Sequence edits to a minibinder against an Acidithiobacillus alpha/beta hydrolase

The starting design is a 76-residue minibinder that lays its first strand and second helix against the target, an alpha/beta hydrolase from Acidithiobacillus.

Target sequence: MPLSPDIWPEGLLTRPGCQVGAPCIVLLHGLGASMEDLAGVADMVDPESRFRWLFPNAPVRPVRVNGNRPMRAGYDVYGFGGQSAEDAEGLQDMASRLGALLDHEAGSAPSVILGGFSQGGAMSLYTALHAGHAARAVLALSAYLP

Starting design: SEEEKEKLKELLAVKIYINRDGVLGPIYVEVSVEGEFTITTKDGEELKVEDFPDDIQALIEVAERYAEAKKKKYLN

A model of the two together, with the target as the first chain:
């Protein structure tokens, strides 16, 4: 069954795999980007559609390094220069939501991989380390462990 | 400069962490700015792509294609 928008109300783009039961990649965008910005990545790197792809939107939230102006962010960012984010509550909340999404997708795929660019990569690592064991692997693109 | 080269390596960094029996990593894939490809364990052991399951082999190819495309775009 295809995913309903109700599972991820901020929006979720899907790209079908070439076969029923294809393994799944959930790919998270970086700070201030959107699901549409990453949709083309699958076409570039997986033209054979060996994976089924999902591109969830991060929620719009005020971000301190952006003057508390709203932007799409998996969690709040307090500073620059390689210092870790201190938004533990935001990280934990998003990791819980992503864990639930991974568990849902594991019911229809033999493996579910979580990945992301920059903040999305950090969120992916945090989720896999703290929210559970559903992720087959993590694909980290230009990211650090939070 | 050497500082700019280090920032480029981080920008182009692509890593895969594999979940083995509930433990995530540290088996991962890295691609250098020179295009070198390495697969290592947490003990630094080099591994061959052929030794991984089919889904991980496909994922490694995804990572390689991403790194190559990013390198081309950055260097243009």
């Amino acid at each position: 069954m295809p995913l309903s928008p109700d599972i991820w109300p901020e929006g979720l783009l899907t790209r079908p795999g070439c076969q029923v039961g294809a393994p799944c990649i959930v790919l998270l965008h970086g700070l201030g980007a959107s699901m549409e910005d990453l949709a083309g990545v699958a076409d570039m790197v997986d033209p054979e559609s060996r994976f089924r792809w999902l591109f969830p939107n991060a929620p719009v939230r005020p971000v301190r390094v952006n003057g508390n102006r709203p932007m799409r962010a998996g969690y709040d960012v307090y500073g620059f220069g390689g210092q870790s984010a201190e938004d533990a509550e935001g990280l934990q909340d998003m990791a819980s939501r992503l864990g639930a999404l991974l568990d849902h997708e594991a019911g229809s795929a033999p493996s579910v991989i979580l990945g992301g660019f920059s903040q999305g990569g950090a969120m992916s690592l945090y989720t896999a380390l703290h929210a559970g064991h559903a992720a087959r692997a993590v694909l980290a693109l230009s990211a650090y462990l939070p | 400069s050497e500082e700019e080269k280090e920032k480029l390596k981080e920008l182009l960094a692509v890593k895969i962490y594999i979940n083995r029996d509930g433990v995530l990593g540290p088996i991962y894939v890295e691609v250098s700015v020179e295009g070198e490809f390495t697969i290592t364990t947490k003990d630094g052991e080099e591994l061959k792509v052929e030794d991984f399951p089919d889904d991980i082999q496909a994922l490694i190819e995804v990572a390689e294609r991403y790194a190559e495309a990013k390198k081309k775009k950055y260097l243009n």

Binder K15, Y17 and N19 form backbone hydrogen bonds with target A140, V138 and R136, respectively, and binder L24 rests on target A128, L129 and V138. The second helix covers a largely nonpolar surface that includes target V41, V45, F51, W53, I113 and L141.

All structures and outcomes are computed by structure prediction, not measured. Edits always refer to the binder, and each design is compared with its parent, the best design up to that point.

The first design is A58L+Y66F. In the second helix, A58 touches target F51, and Y66 touches target V41 and L141. According to the prediction, the variant binds better and becomes the parent. L58 adds target R50, while F66 adds target V45, F117 and L139. Removing the hydroxyl plausibly lets the ring settle among nonpolar side chains, although the edits are not separated here.

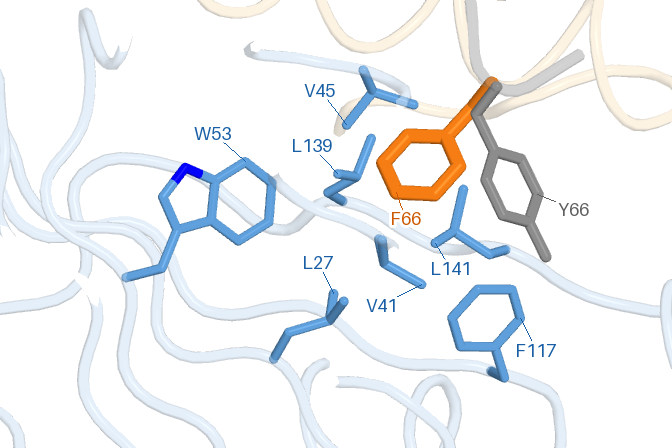
Y66F with target V41, V45, F117, L139 and L141, showing the old side chain in gray, the new one in orange and target residues in blue. The close-ups each come from a single predicted structure, whose polar contacts are dashed; the description keeps to bonds found in a majority of the models.

I16T alters a first-strand residue that only grazes target A137, V138 and L139. The edit is predicted to destabilize the complex greatly and is dropped. T16 still brushes target V138 and L139, so the contacts hardly explain the loss. A polar hydroxyl may be poorly tolerated beside this nonpolar strand.

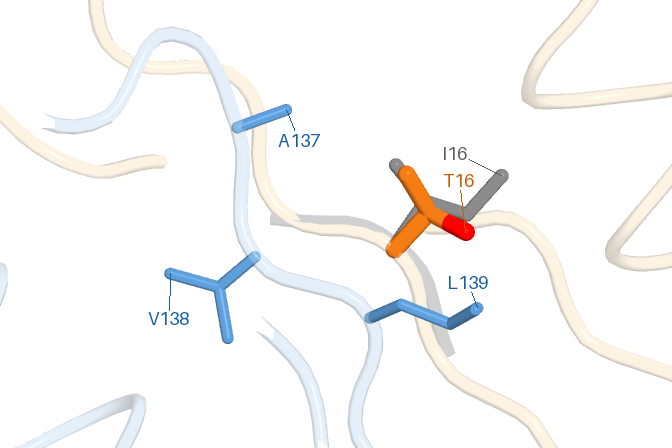
I16T with target A137, V138 and L139.

K70L replaces a second-helix lysine in marginal contact with target S142. The variant is expected to bind better and becomes the parent. L70 only skims target A143, but binder F66 gains target W53 and binder L24 engages target V138. An uncharged side chain may suit the edge of this nonpolar patch better.

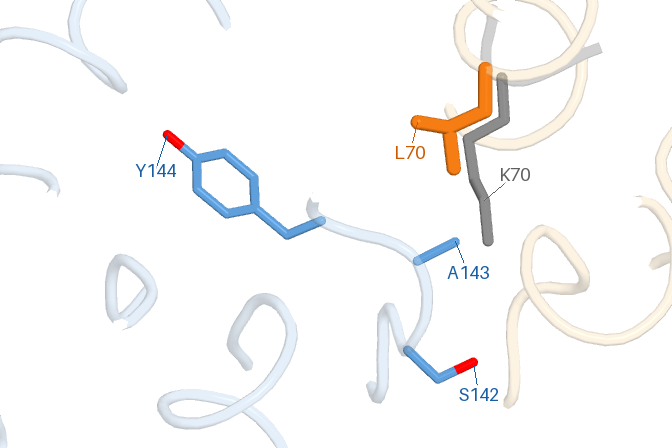
K70L with target S142, A143 and Y144.

L58A+A69L exchanges side-chain sizes along the helix, where L58 touches target R50 and F51 and A69 lightly meets target M44. Predicted binding stays about the same, and the parent is kept. A58 retains only target F51, while L69 reaches target M44 and V45. The changes may offset each other, or both may matter little.

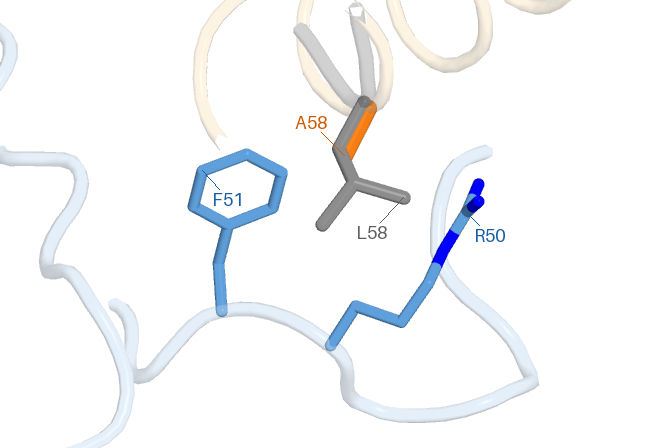
L58A with target R50 and F51.

I56E+L58F+L70V+Y74F spans the second helix. I56 lies against target R136, L58 against target R50 and F51, and L70 near target A143, while Y74 touches target L145 and hydrogen-bonds to its backbone. The model has this variant binding worse than the parent, which stays. E56 only grazes target R136, F58 meets target F51 and S111, and V70 and F74 have no steady contact. Loosening at the helix end is a possible cause, but no edit is isolated.

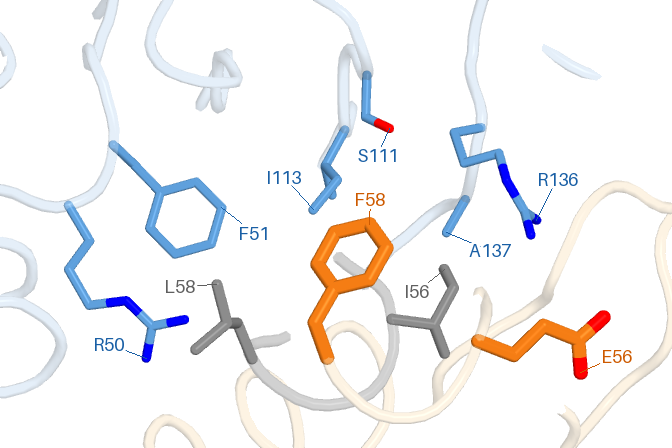
L58F and I56E with target R50, F51, S111 and R136.

In A13D+P53D+I56Y+L58Q, loop residue A13 starts in light contact with target A140 and S142, and loop residue P53 with target R136. I56 touches target R136, and L58 target R50 and F51. The edits are computed to destabilize the complex and are discarded. Yet D13 hydrogen-bonds to target S142, D53 forms a salt bridge with target R136, Y56 hydrogen-bonds to that arginine, and Q58 keeps the leucine's partners. The contacts do not explain the decline, though the added polar groups may not repay the cost of shedding water.

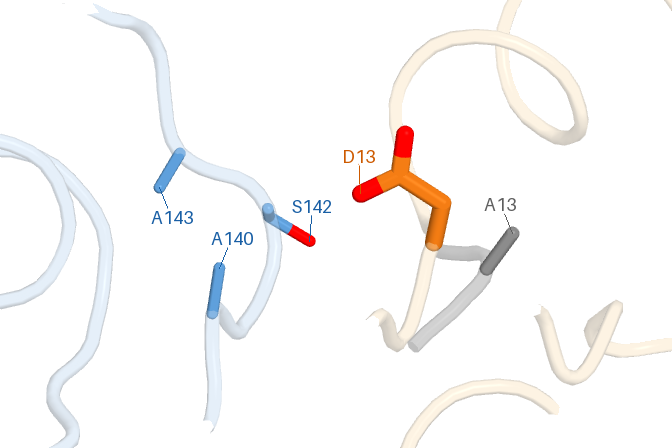
A13D with target A140, S142 and A143.

V14D+K15N+V62S+A63I edits both strand and helix. V14 touches target L141, K15 pairs with the backbone of target A140, V62 sits against target V45, F51 and W53, and A63 grazes target L139. The variant is predicted to bind much worse and is rejected. N15 preserves the backbone pairing, but D14 and I63 make no steady contact, and S62 only brushes target V45 and F51. Polar replacements for the two valines probably cost nonpolar packing, although the other edits may contribute.

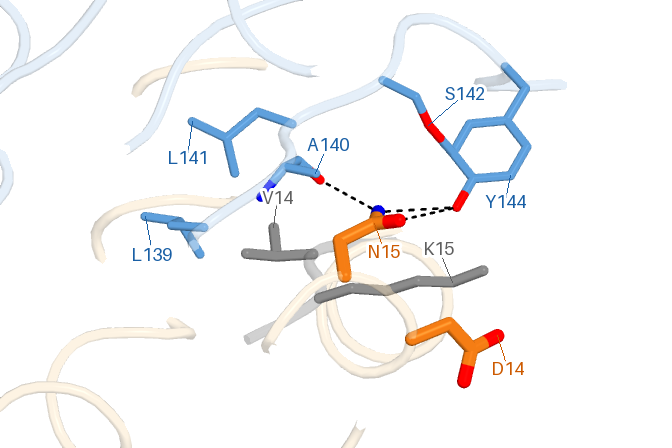
K15N and V14D with target L139, A140, L141 and S142.

E68K reverses the charge of a helix residue with no steady target contact. Modelled binding deteriorates, so the parent stands. K68 makes no steady contact either, while binder N19 loses packing against target R136 and binder L24 against target V138. The effect appears indirect, and its cause is unclear.

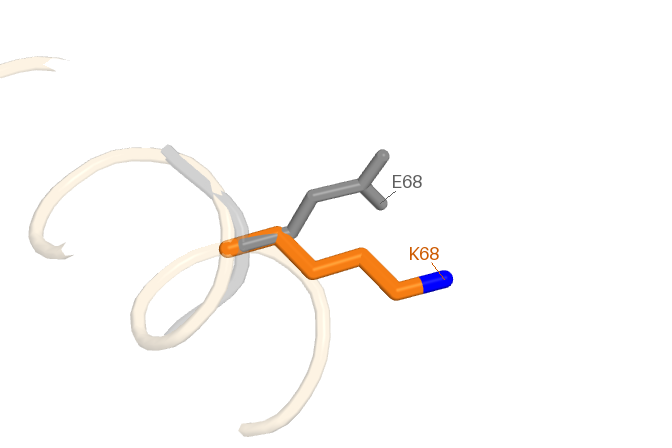
E68K, with no target residue close enough to be drawn.

K15Y+N19D changes the first strand. K15 pairs with the backbone of target A140, while N19 pairs with and lies against target R136 and hydrogen-bonds to the backbone of target A135. According to the prediction, the variant binds far worse and is set aside. Both backbone pairings survive, but D19 loses the other asparagine contacts. Aspartate lacks the amide that can donate a hydrogen bond to a backbone carbonyl, which may matter, though Y15 could share responsibility.

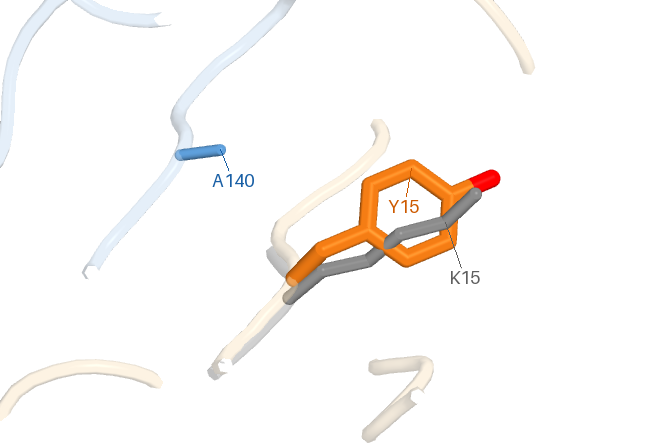
K15Y with target A140.

In L24I+E34D+P53D+L58A, L24 initially touches target A128, L129 and V138, E34 has no steady contact, P53 grazes target R136, and L58 meets target R50 and F51. The edits are predicted to stabilize the complex, and all pass into the new parent. I24 adds target A137, D34 stays off the interface, and A58 keeps the leucine's partners. D53 forms a salt bridge with target R136, while binder D55 switches from that arginine to target R50. Closer loop packing and rearranged charge pairs may both help, but P53D also appeared in a design that fared worse, and no single edit can be credited.

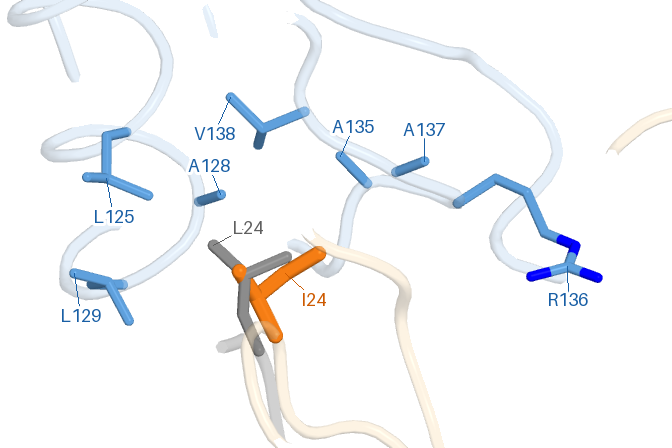
L24I with target A128, L129, A137 and V138.

K15I+L70F alters K15, paired with the backbone of target A140, and L70, which now rests on target A143 and L145. The variant is expected to bind much worse and is not kept. I15 maintains the pairing, whereas F70 turns to target F117 and L141, and binder F66 loses target L145. The new ring may crowd the site that F66 occupies. However, every design that replaces K15 has fared much worse, so that edit is also suspect.

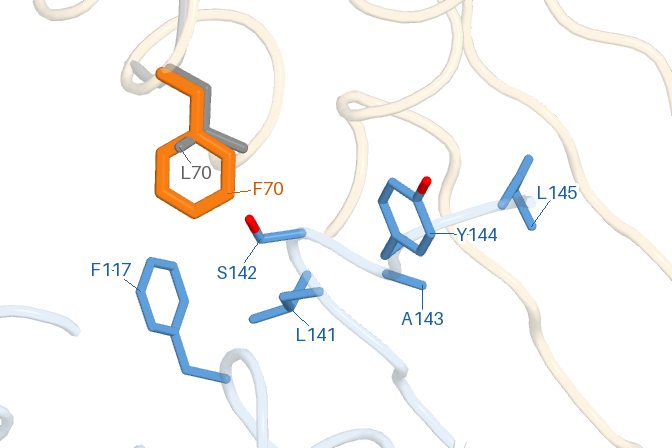
L70F with target F117, L141, A143 and L145.

D55L replaces an early second-helix residue that touches target P23 and forms a salt bridge with target R50. Predicted binding is essentially unchanged, and D55 is retained. L55 contacts target P23, F51, S111 and R136, while binder E61 takes up a salt bridge with target R50. The added packing and substitute charge pair may compensate for the lost aspartate.

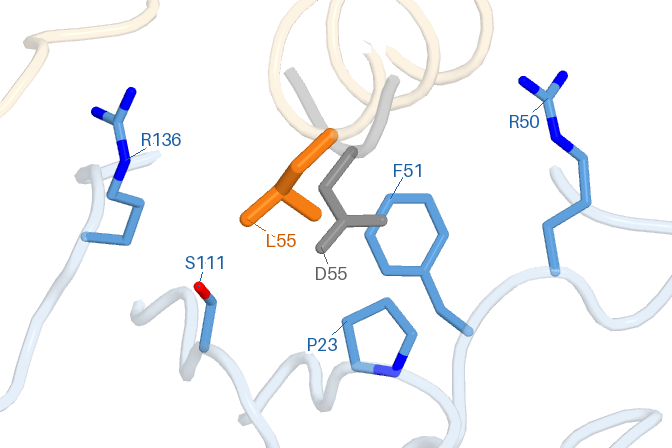
D55L with target P23, R50, F51, S111 and R136.

L11Q changes a first-helix residue that just reaches target S142. In the model, the variant binds about as well as the parent, which is kept. Q11 hydrogen-bonds to target S142 through its backbone. This peripheral position seems to accept either a polar or a nonpolar side chain.

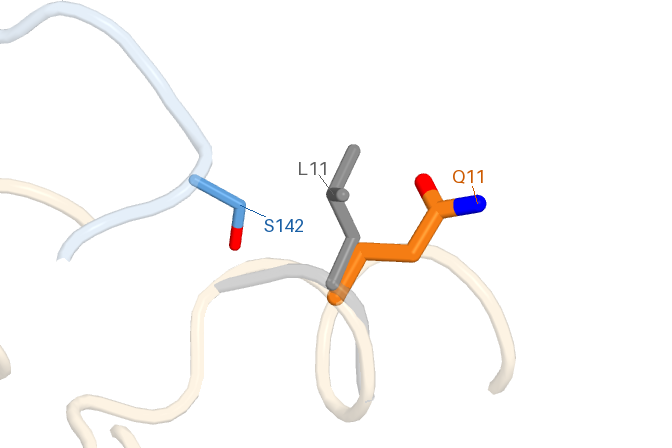
L11Q with target S142.

F66I replaces the ring nested among target V41, V45, W53, F117, L139, L141 and L145. The edit is computed to destabilize the complex severely and is dropped. I66 retains only target V45 and L141, and binder Y17 and I24 also lose packing against target V138. Hydrophobicity alone appears insufficient, probably because isoleucine lacks the reach and breadth of an aromatic ring.

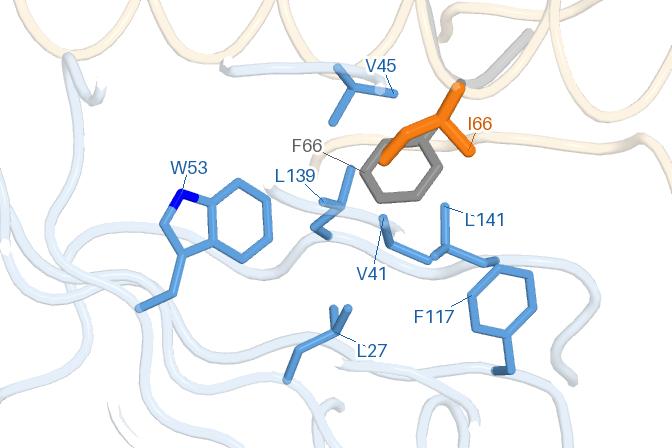
F66I with target V41, V45, W53, F117, L139 and L141.

I16V shortens the strand residue that skims target A137, V138 and L139. The variant is predicted to bind about as well, leaving the parent in place. V16 makes the same light contacts. Valine and threonine are similar in shape, so the contrast with I16T, although made on an earlier parent, suggests that polarity matters more here than length.

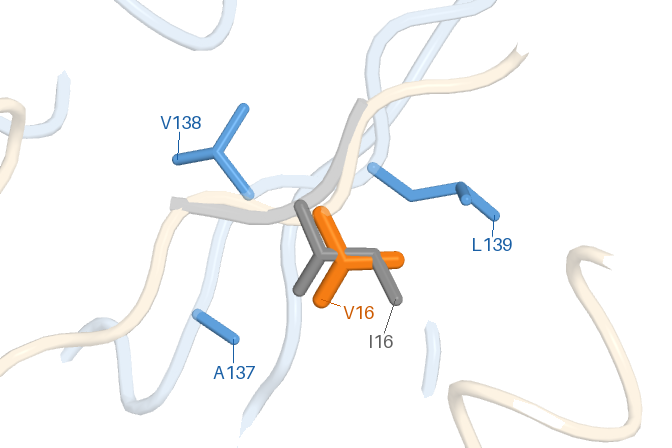
I16V with target A137, V138 and L139.

In I24V+I56H+V62L+R65E, I24 starts against target A128, L129, A137 and V138, I56 against target R136, and V62 against target V45, F51 and W53. R65 touches target V45 and P47 and hydrogen-bonds to the backbone of the former. Modelled binding deteriorates sharply, and the design is rejected. The binder shifts on the target: V24 keeps only target V138, H56 has no steady contact, and L62 keeps only target F51. E65 trades the arginine's contacts for a salt bridge with target R50. Lost packing at several sites is the likely cause, though the shift obscures each edit's share.

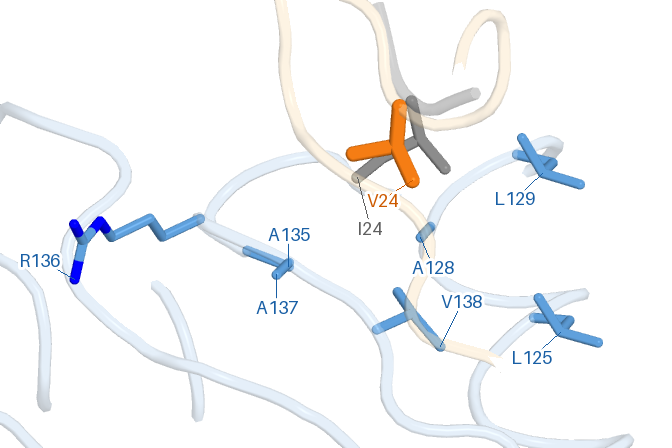
I24V with target A128, L129, A137 and V138.

The best design overall is the parent established by L24I+E34D+P53D+L58A. It differs from the start by L24I+E34D+P53D+Y66F+K70L, with position 58 back at alanine. It is predicted to bind far better than the starting design, and its modelled interface is confident.

Final design: SEEEKEKLKELLAVKIYINRDGVIGPIYVEVSVDGEFTITTKDGEELKVEDFDDDIQALIEVAERFAEALKKKYLN

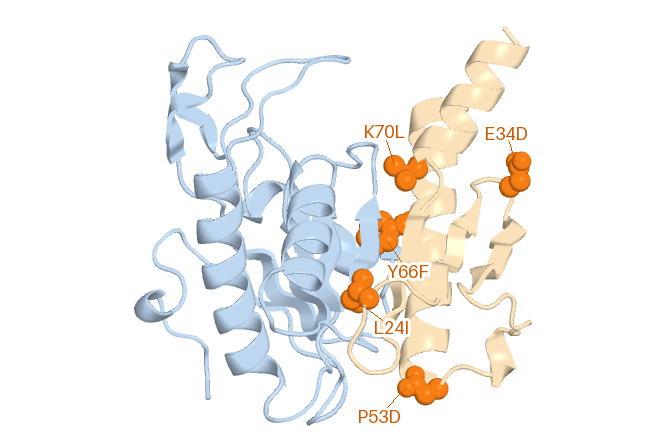
The whole final complex, with the target in pale blue, the binder in pale orange and the side chains that differ from the start as orange spheres.

The predictions favor a binder that pairs a strand with the target backbone from R136 to A140 and covers the neighboring nonpolar surface with a helix. The clearest single-edit evidence supports an aromatic ring at binder position 66, where phenylalanine fills the site around target V45, W53, F117 and L141, a nonpolar isoleucine or valine at 16, and leucine over lysine at 70. Combined edits give weaker support for compact nonpolar residues at binder positions 14, 24, 56 and 62, and for keeping binder K15, N19, R65 and Y74.

At the rim, binder D53 and D55 complement target R136 and R50, although position 55 also accepts leucine. Binder position 11 tolerates glutamine, and 58 appears to accept alanine or leucine. The predictions disfavor threonine at binder position 16, isoleucine at 66 and lysine at 68, and, less certainly, polar residues at 14 and 62 or a bulky ring at 70. Extra hydrogen bonds and salt bridges do not by themselves improve predicted binding, and they appear to be a poor exchange for nonpolar packing.